# Mutating a minibinder against the RBM25 PWI domain

The target is the PWI domain of human RNA-binding protein 25, a splicing factor. The site of interest is a largely helical surface with hydrophobic side chains bordered by charged ones.

Target sequence: PELFAYPLDWSIVDSILMERRIRPWINKKIIEYIGEEEATLVDFVCSKVMAHSSPQSILDDVAMVLDEEAEVFIVKMWRLLIYETEAKKIGLVK

The starting minibinder, 77 residues long: MLRRLSEEQLYSLASLALFSHAGADIDEEFLRALRSGDLDKAVEYADRNASKFSAEGIALFRKVIERIRAEREAARQ

A model of the two together, with the target as the first chain:
Amino acid sequence: PELFAYPLDWSIVDSILMERRIRPWINKKIIEYIGEEEATLVDFVCSKVMAHSSPQSILDDVAMVLDEEAEVFIVKMWRLLIYETEAKKIGLVK
Amino acid sequence: MLRRLSEEQLYSLASLALFSHAGADIDEEFLRALRSGDLDKAVEYADRNASKFSAEGIALFRKVIERIRAEREAARQ
């Protein structure tokens, strides 16, 4: 998807952003997809984001677990990352 | 959409937890141990090669293994 080409500002993706904004969202979405908490999958995805992994690499990995839901999940996660990093750059969020 | 993870999906997650965090290539010895269904061999591999993996990755791997064991126990009943 075109979102994956967006030049994400990785310098803004830090542990605070991940813990306050991104991880709670990931956890919520995974519960929606599999019907229960799966902390190891949540932790895996968070660690890949913190490692600056490409969205396609994350999608390919997650697809081995979530199959067809993986693309929708990663696309939405990437949109959130872009929003949160851009909002922080202009002072809408801490 | 509400769907529990299958055993195959849990095998994939266990492999990802262990190897993806470390950036290590997936080892054929590990895959063979996991696919044989002998989860103890997979855990022994991770312990034997602990220097190759991150502590976080090993911890996540062990949680997935315990999930597989629990699912197998439930299926016997």

On the target, I34, L41, F44, M64 and V65 supply the hydrophobic surface, alongside polar T40 and S47, basic K48, an acidic loop at E36–E38, and acidic D43, D61 and D67. Every structure and binding outcome here is computed, not measured.

Each round mutates the best binder so far, called the template. At the outset this is the starting design, which has no reliable pose on the target.

## Round 1: Q9K

Does a positive charge on binder helix 1 help? Q9K replaces a glutamine with no established contacts. Predicted affinity stays just as poor, and lysine alone produces no dependable pose.

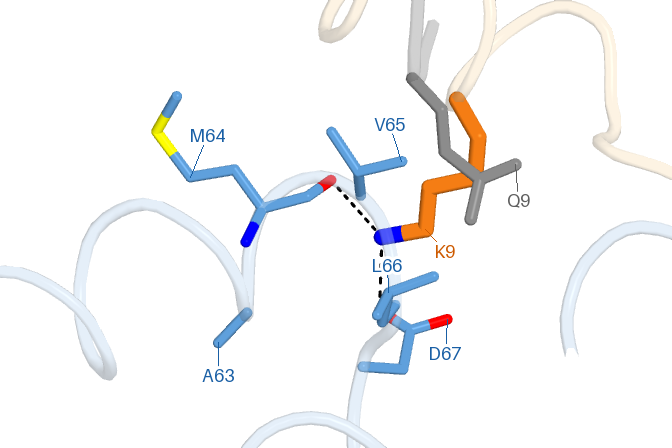
Q9K near target M64, V65 and D67, with the old side chain gray, the new one orange and target residues blue. Dashes in these pictures mark polar contacts in a single prediction; some don't hold up in repeat predictions, and the text doesn't count them.

## Round 2: H21Y/D27S/L60A

What about a tyrosine in helix 1, a serine in a loop and a smaller side chain in helix 4? The calculation is indifferent, and still cannot place the binder convincingly.

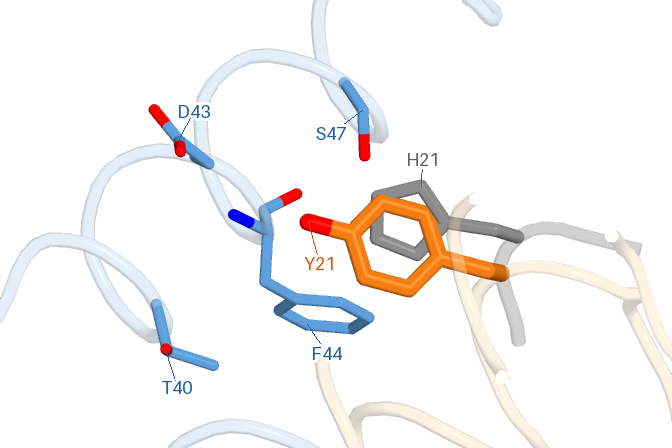
H21Y beside target T40, D43, F44 and S47.

## Round 3: L2Y/V64H

Can polar rings improve on aliphatic residues in the opening loop and helix 4? Predicted affinity is no better, and the binding mode remains unresolved.

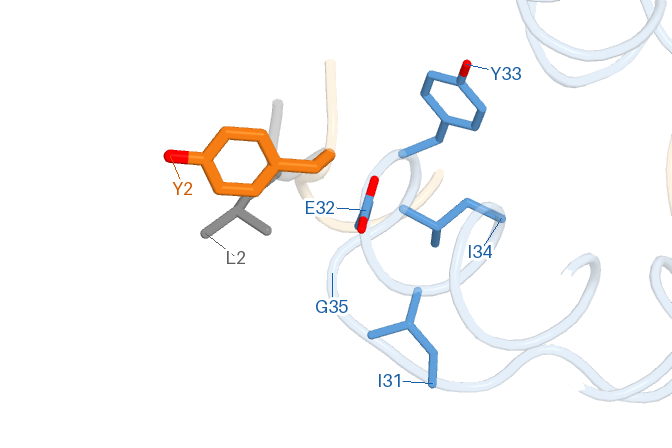
L2Y with target residues I31 through G35.

## Round 4: Q9K/D25N/S51E

Does Q9K fare differently with an acid removed from a loop and another added to helix 3? This design does as poorly as the start, which remains the template.

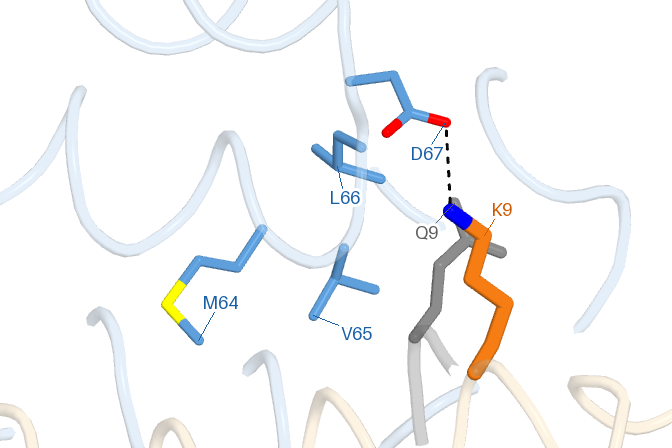
Q9K alongside target M64 through D67.

## Round 5: R4G/Q9K/H21Y

What if both helix 1 mutations join a glycine in the opening loop? Predicted affinity rises, a credible pose appears, and this becomes the template.

Binder G4 forms a backbone-to-backbone hydrogen bond with target I34. Binder K9 hydrogen-bonds to the target's M64 backbone, lies against V65 and makes a salt bridge with D67, using both its hydrocarbon stem and its charged tip. Binder Y21 rests on target F44 and S47 and hydrogen-bonds to the latter. Neither Q9K nor H21Y sufficed earlier, and R4G is untested alone, so the credit belongs to the combination.

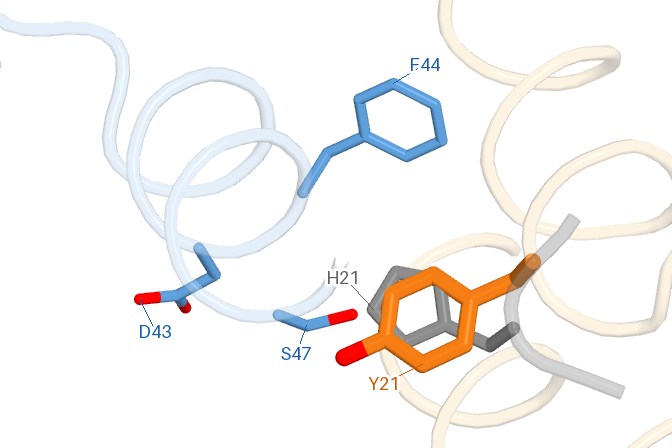
H21Y with target D43, F44 and S47.

## Round 6: K9V/Y21H

Can valine and histidine stand in for binder K9, at target M64, V65 and D67, and binder Y21, at target F44 and S47? The pair is disfavored by the calculation, and the pose becomes uncertain. Valine cannot form a salt bridge and histidine offers a smaller ring, so either could be responsible.

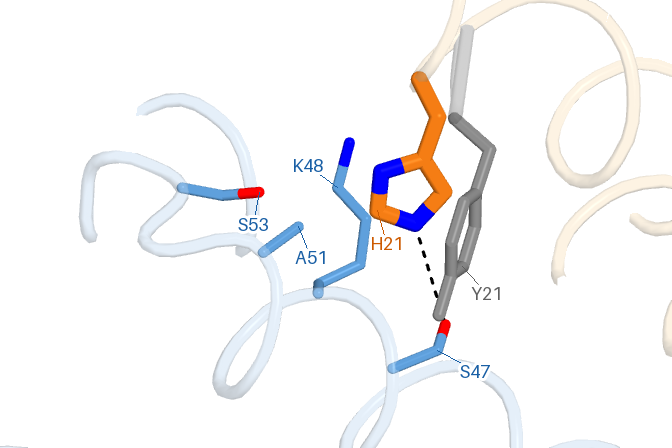
Y21H near target S47, K48, A51 and S53, with the old binder laid onto the new pose.

## Round 7: G4M/K9V/Y21W

How do more hydrophobic residues fare at those two positions and at G4, which bonds to target I34? Predicted affinity falls, again without a reliable pose. Extra hydrophobicity apparently cannot replace the polar contacts, though the three effects are inseparable here.

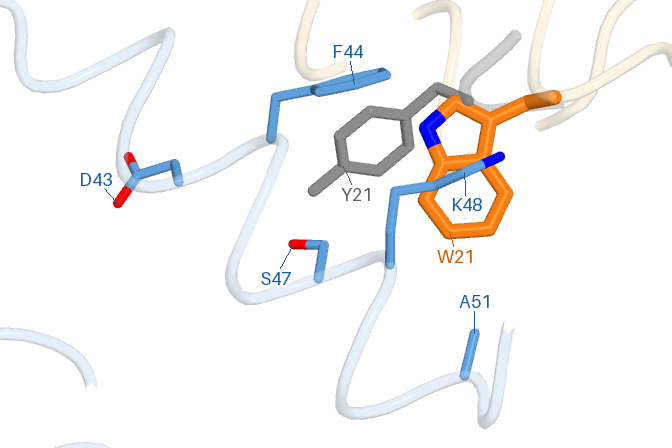
Y21W among target D43, F44, S47, K48 and A51.

## Round 8: L2P/A24L

Do two loop residues with no consistent target contact matter? The calculation favors the change, and both mutations carry forward.

Binder P2 only grazes target G35, and binder L24 finds no lasting partner. Elsewhere, binder S20 gains a hydrogen bond to target K48, and binder I26 settles against target M64. The benefit may be indirect, through the shape of the loops.

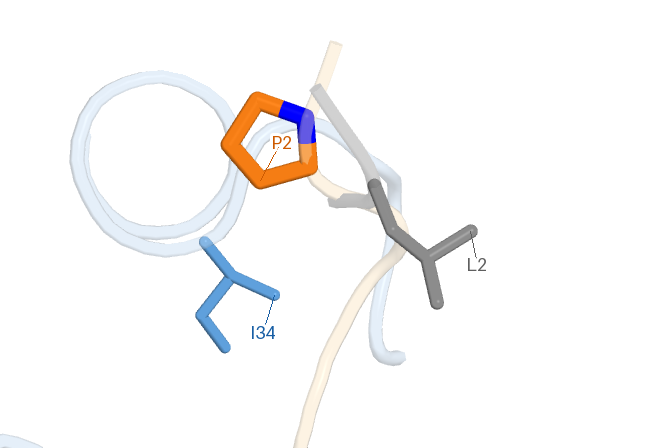
L2P next to target I34.

## Round 9: K9I/S20Q/R67W

What happens when three polar contact residues change together? Binder K9 pairs with target D67, and binder R67, in helix 4, with target E36 and E38. S20, in helix 1, touches target F44 and hydrogen-bonds to target K48 and D61.

Predicted affinity falls sharply, and no trustworthy pose remains. Removing two positive charges facing acidic patches is a plausible cause, and glutamine may also be too long for position 20.

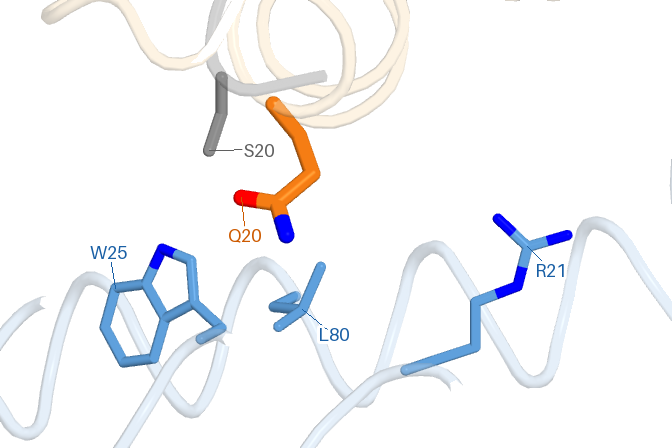
S20Q with target R21, W25 and L80, the old binder laid onto the new pose.

## Round 10: A17L/S20G

What comes of moving bulk along helix 1? Binder A17 has no stable contact, while S20 meets target F44, K48 and D61.

Predicted affinity rises greatly, giving a new template. Binder L17 reaches target T40 and F44, while binder L13 lets go of T40. G20 keeps only the backbone hydrogen bond to target K48. Leucine probably covers the aromatic F44 better than serine did, with glycine perhaps making room, but neither is tested alone.

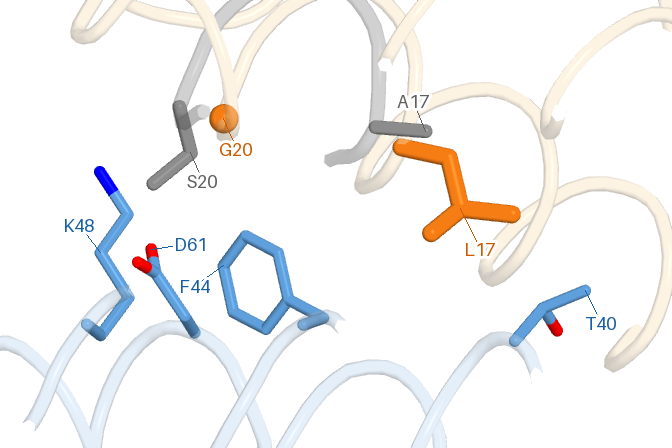
A17L and S20G with target T40, F44, K48 and D61.

## Round 11: R67K

Does it matter which basic residue serves at binder position 67, where arginine bridges to target E36 and E38? Lysine is favored by the calculation and joins the template.

It keeps both salt bridges, and the only new contact puts binder E71 near the like-charged target E36. These contacts do not explain the gain.

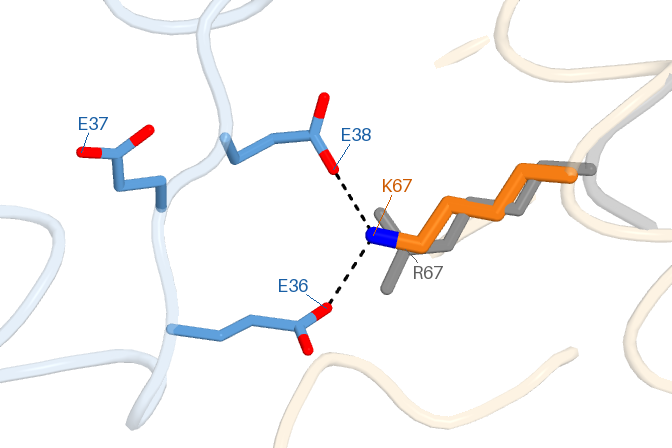
R67K beside target E36, E37 and E38.

## Round 12: I26Y

Would an aromatic ring suit the loop position where binder I26 leans on target M64? Predicted affinity falls. Y26 makes no consistent contact, and binder L16 also loses its hold on that methionine, suggesting that the larger ring disturbs nearby packing.

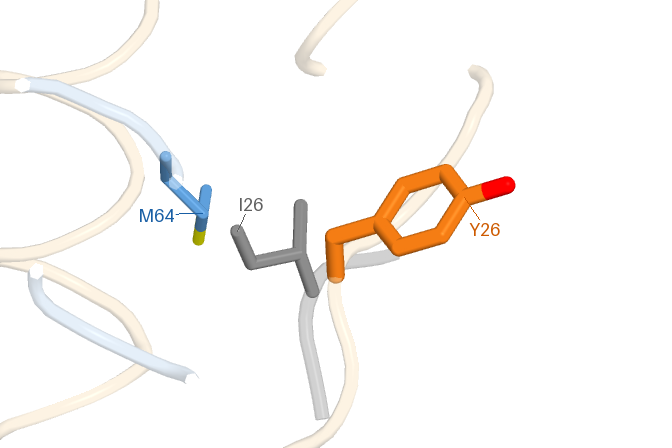
I26Y near target M64.

## Round 13: I26P/R62K

What if proline replaces I26 against target M64, while lysine replaces the noncontacting R62 in helix 4? Predicted affinity is about level, so the template stays.

P26 just brushes target M64, whose backbone gains a hydrogen bond from binder S12. Binder K63 leaves target T40, and binder E71 moves away from target E36. These gains and losses may cancel.

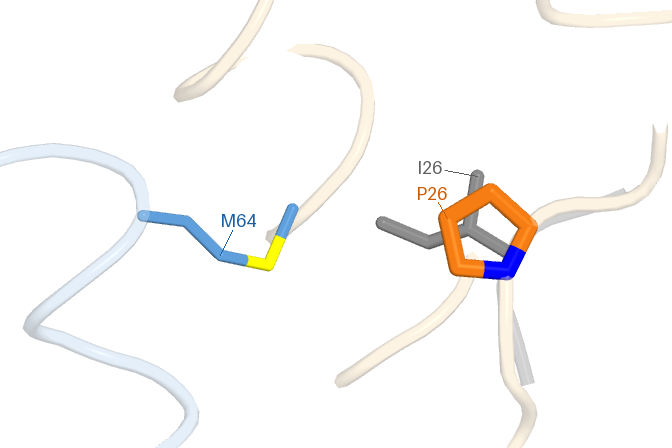
I26P beside target M64.

## Round 14: L5N/K67R

How does the binder respond to asparagine at L5, a loop residue nestled against target I34 and V65, with arginine restored opposite target E36 and E38? The calculation strongly disfavors the pair.

N5 has no steady contact, and R67 bridges only to target E38. Binder G4 loses its hydrogen bond, and K9 trades its polar contacts for packing on target I34, although binder S12 gains a bond to the target's M64 backbone. Round 11 suggests arginine explains part of the loss. The rest may come from removing a hydrophobic anchor that positions G4 and K9.

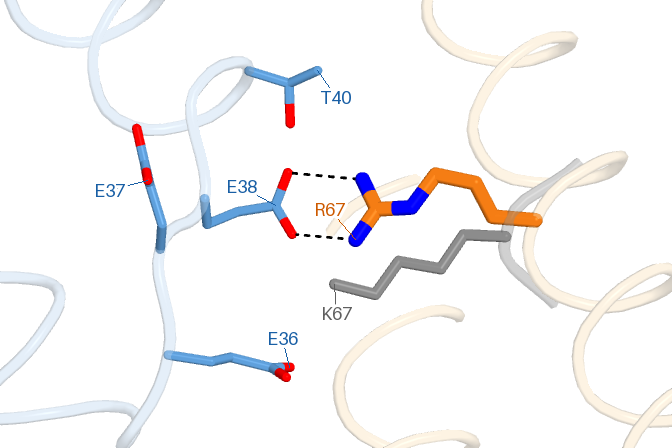
K67R with target E36, E37, E38 and T40.

## Round 15: D27S/A33I/L60A

What follows from trimming binder L60, which sits on target T40, and changing loop D27 and helix 2 A33, neither in steady contact? Predicted affinity rises, and all three enter the template.

A60 still touches target T40, S27 and I33 stay off the interface, and binder Y21 loses a hydrogen bond to the target's D43 backbone. The contacts offer no clear reason for the gain. D27S and L60A also appeared in round 2 without benefit, so the difference may lie in A33I or in having an established interface.

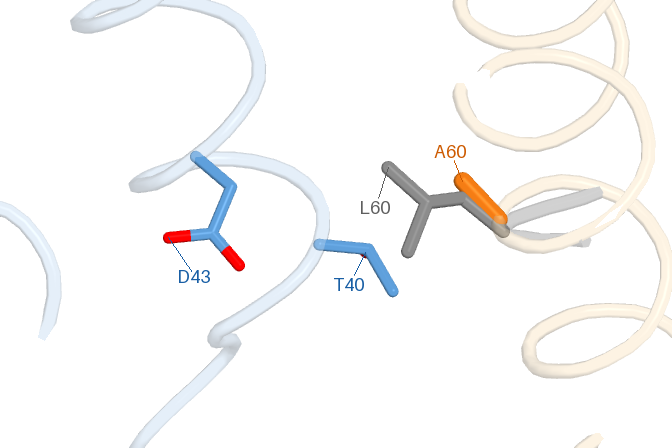
L60A near target T40 and D43.

## Round 16: G4V/L16W/Y21Q

Can three contact positions take new shapes? Binder G4 bonds to target I34, binder L16 in helix 1 lies against target F44, D61 and M64, and binder Y21 covers target F44 and S47.

Predicted affinity falls steeply, leaving no reliable pose. Tryptophan may crowd the interface, glutamine gives up aromatic packing, and valine may restrict the loop, but none can be singled out.

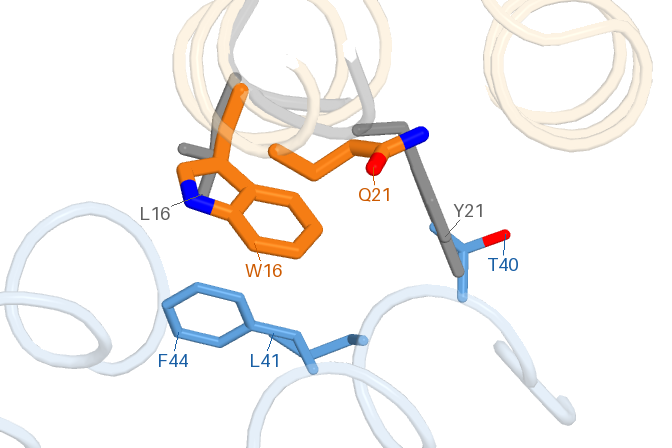
L16W and Y21Q with target T40, L41 and F44, the old binder laid onto the new pose.

## Round 17: Y21H/I26P/A60L

What do two reversions and a proline do? Binder Y21 contacts target F44 and S47, binder I26 meets target M64, and binder A60 meets target T40.

The set is disfavored by the calculation. H21 still touches target F44 but loses the hydrogen bond to its backbone and the contact with S47, while P26 only skims target M64. Binder L60 adds a contact with target D43, and binder E56 bonds to target S47. Since I26P was tolerated in round 13, the reversions are the likelier causes.

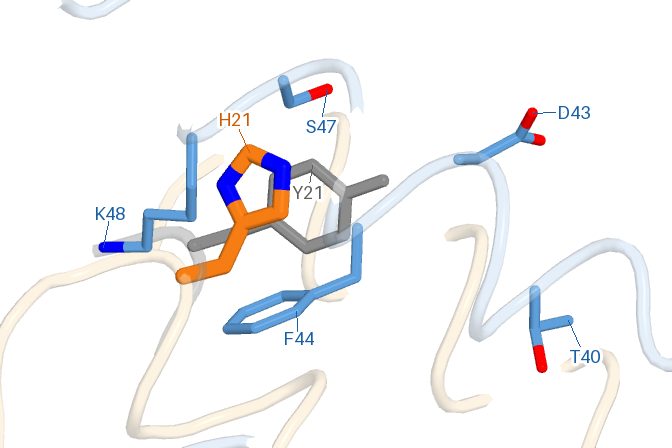
Y21H among target T40, D43, F44, S47 and K48.

## Round 18: S12N/I26P/A59E

What if S12, a helix 1 residue lightly touching target M64 and V65, becomes asparagine, along with changes to I26, also on M64, and the noncontacting A59 in helix 4?

Predicted affinity is essentially unchanged, and the template stands. N12 packs against target M64 and bonds to its backbone, but binder K9 loses its own bond there and P26 has no lasting contact. This looks like an exchange of contacts with no net gain.

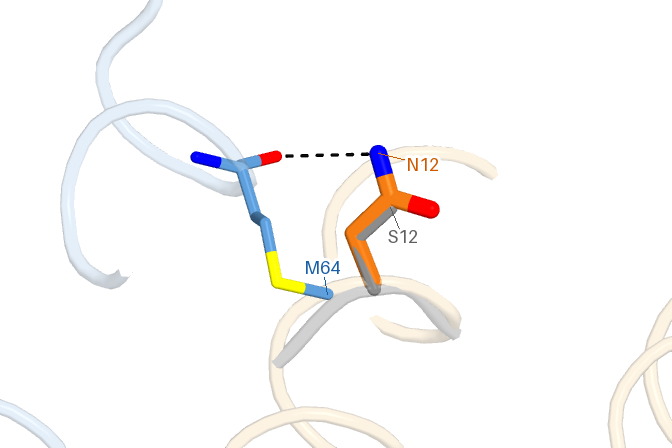
S12N next to target M64.

## The resulting design

The best design comes from round 15 and carries L2P/R4G/Q9K/A17L/S20G/H21Y/A24L/D27S/A33I/L60A/R67K. Its predicted affinity is far above the start's, and its interface is modelled with confidence.

Final sequence: MPRGLSEEKLYSLASLLLFGYAGLDISEEFLRILRSGDLDKAVEYADRNASKFSAEGIAAFRKVIEKIRAEREAARQ

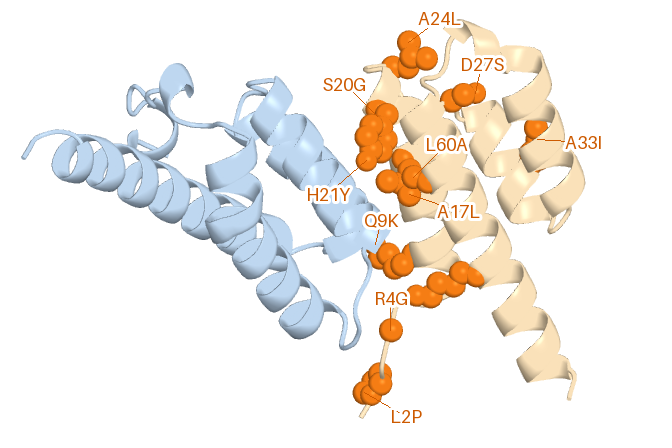
The final complex, with the target pale blue, the binder pale orange and side chains that differ from the start as orange spheres.

## What this target wants

The predictions favor a stripe of binder leucines across the target's hydrophobic surface: L5 on target I34 and V65, L13 on target L41 and V65, L16 on target F44 and M64, and L17 on target T40 and F44. Tyrosine at binder position 21 extends this cover to target S47. Glycines at 4 and 20 make their hydrogen bonds through the backbone, while binder I26 and helix 4 residues A60, K63 and V64 add supporting contacts.

At the acidic edges, the calculation favors lysine, with binder K9 facing target D67 and binder K67 facing target E36 and E38.

It disfavors tyrosine at 26 and prefers lysine to arginine at 67. It also disfavors designs that remove those positive charges, make position 5 polar, enlarge 4, 16 or 20, or replace Y21, although these warnings come from combined mutations and are less certain for any one position.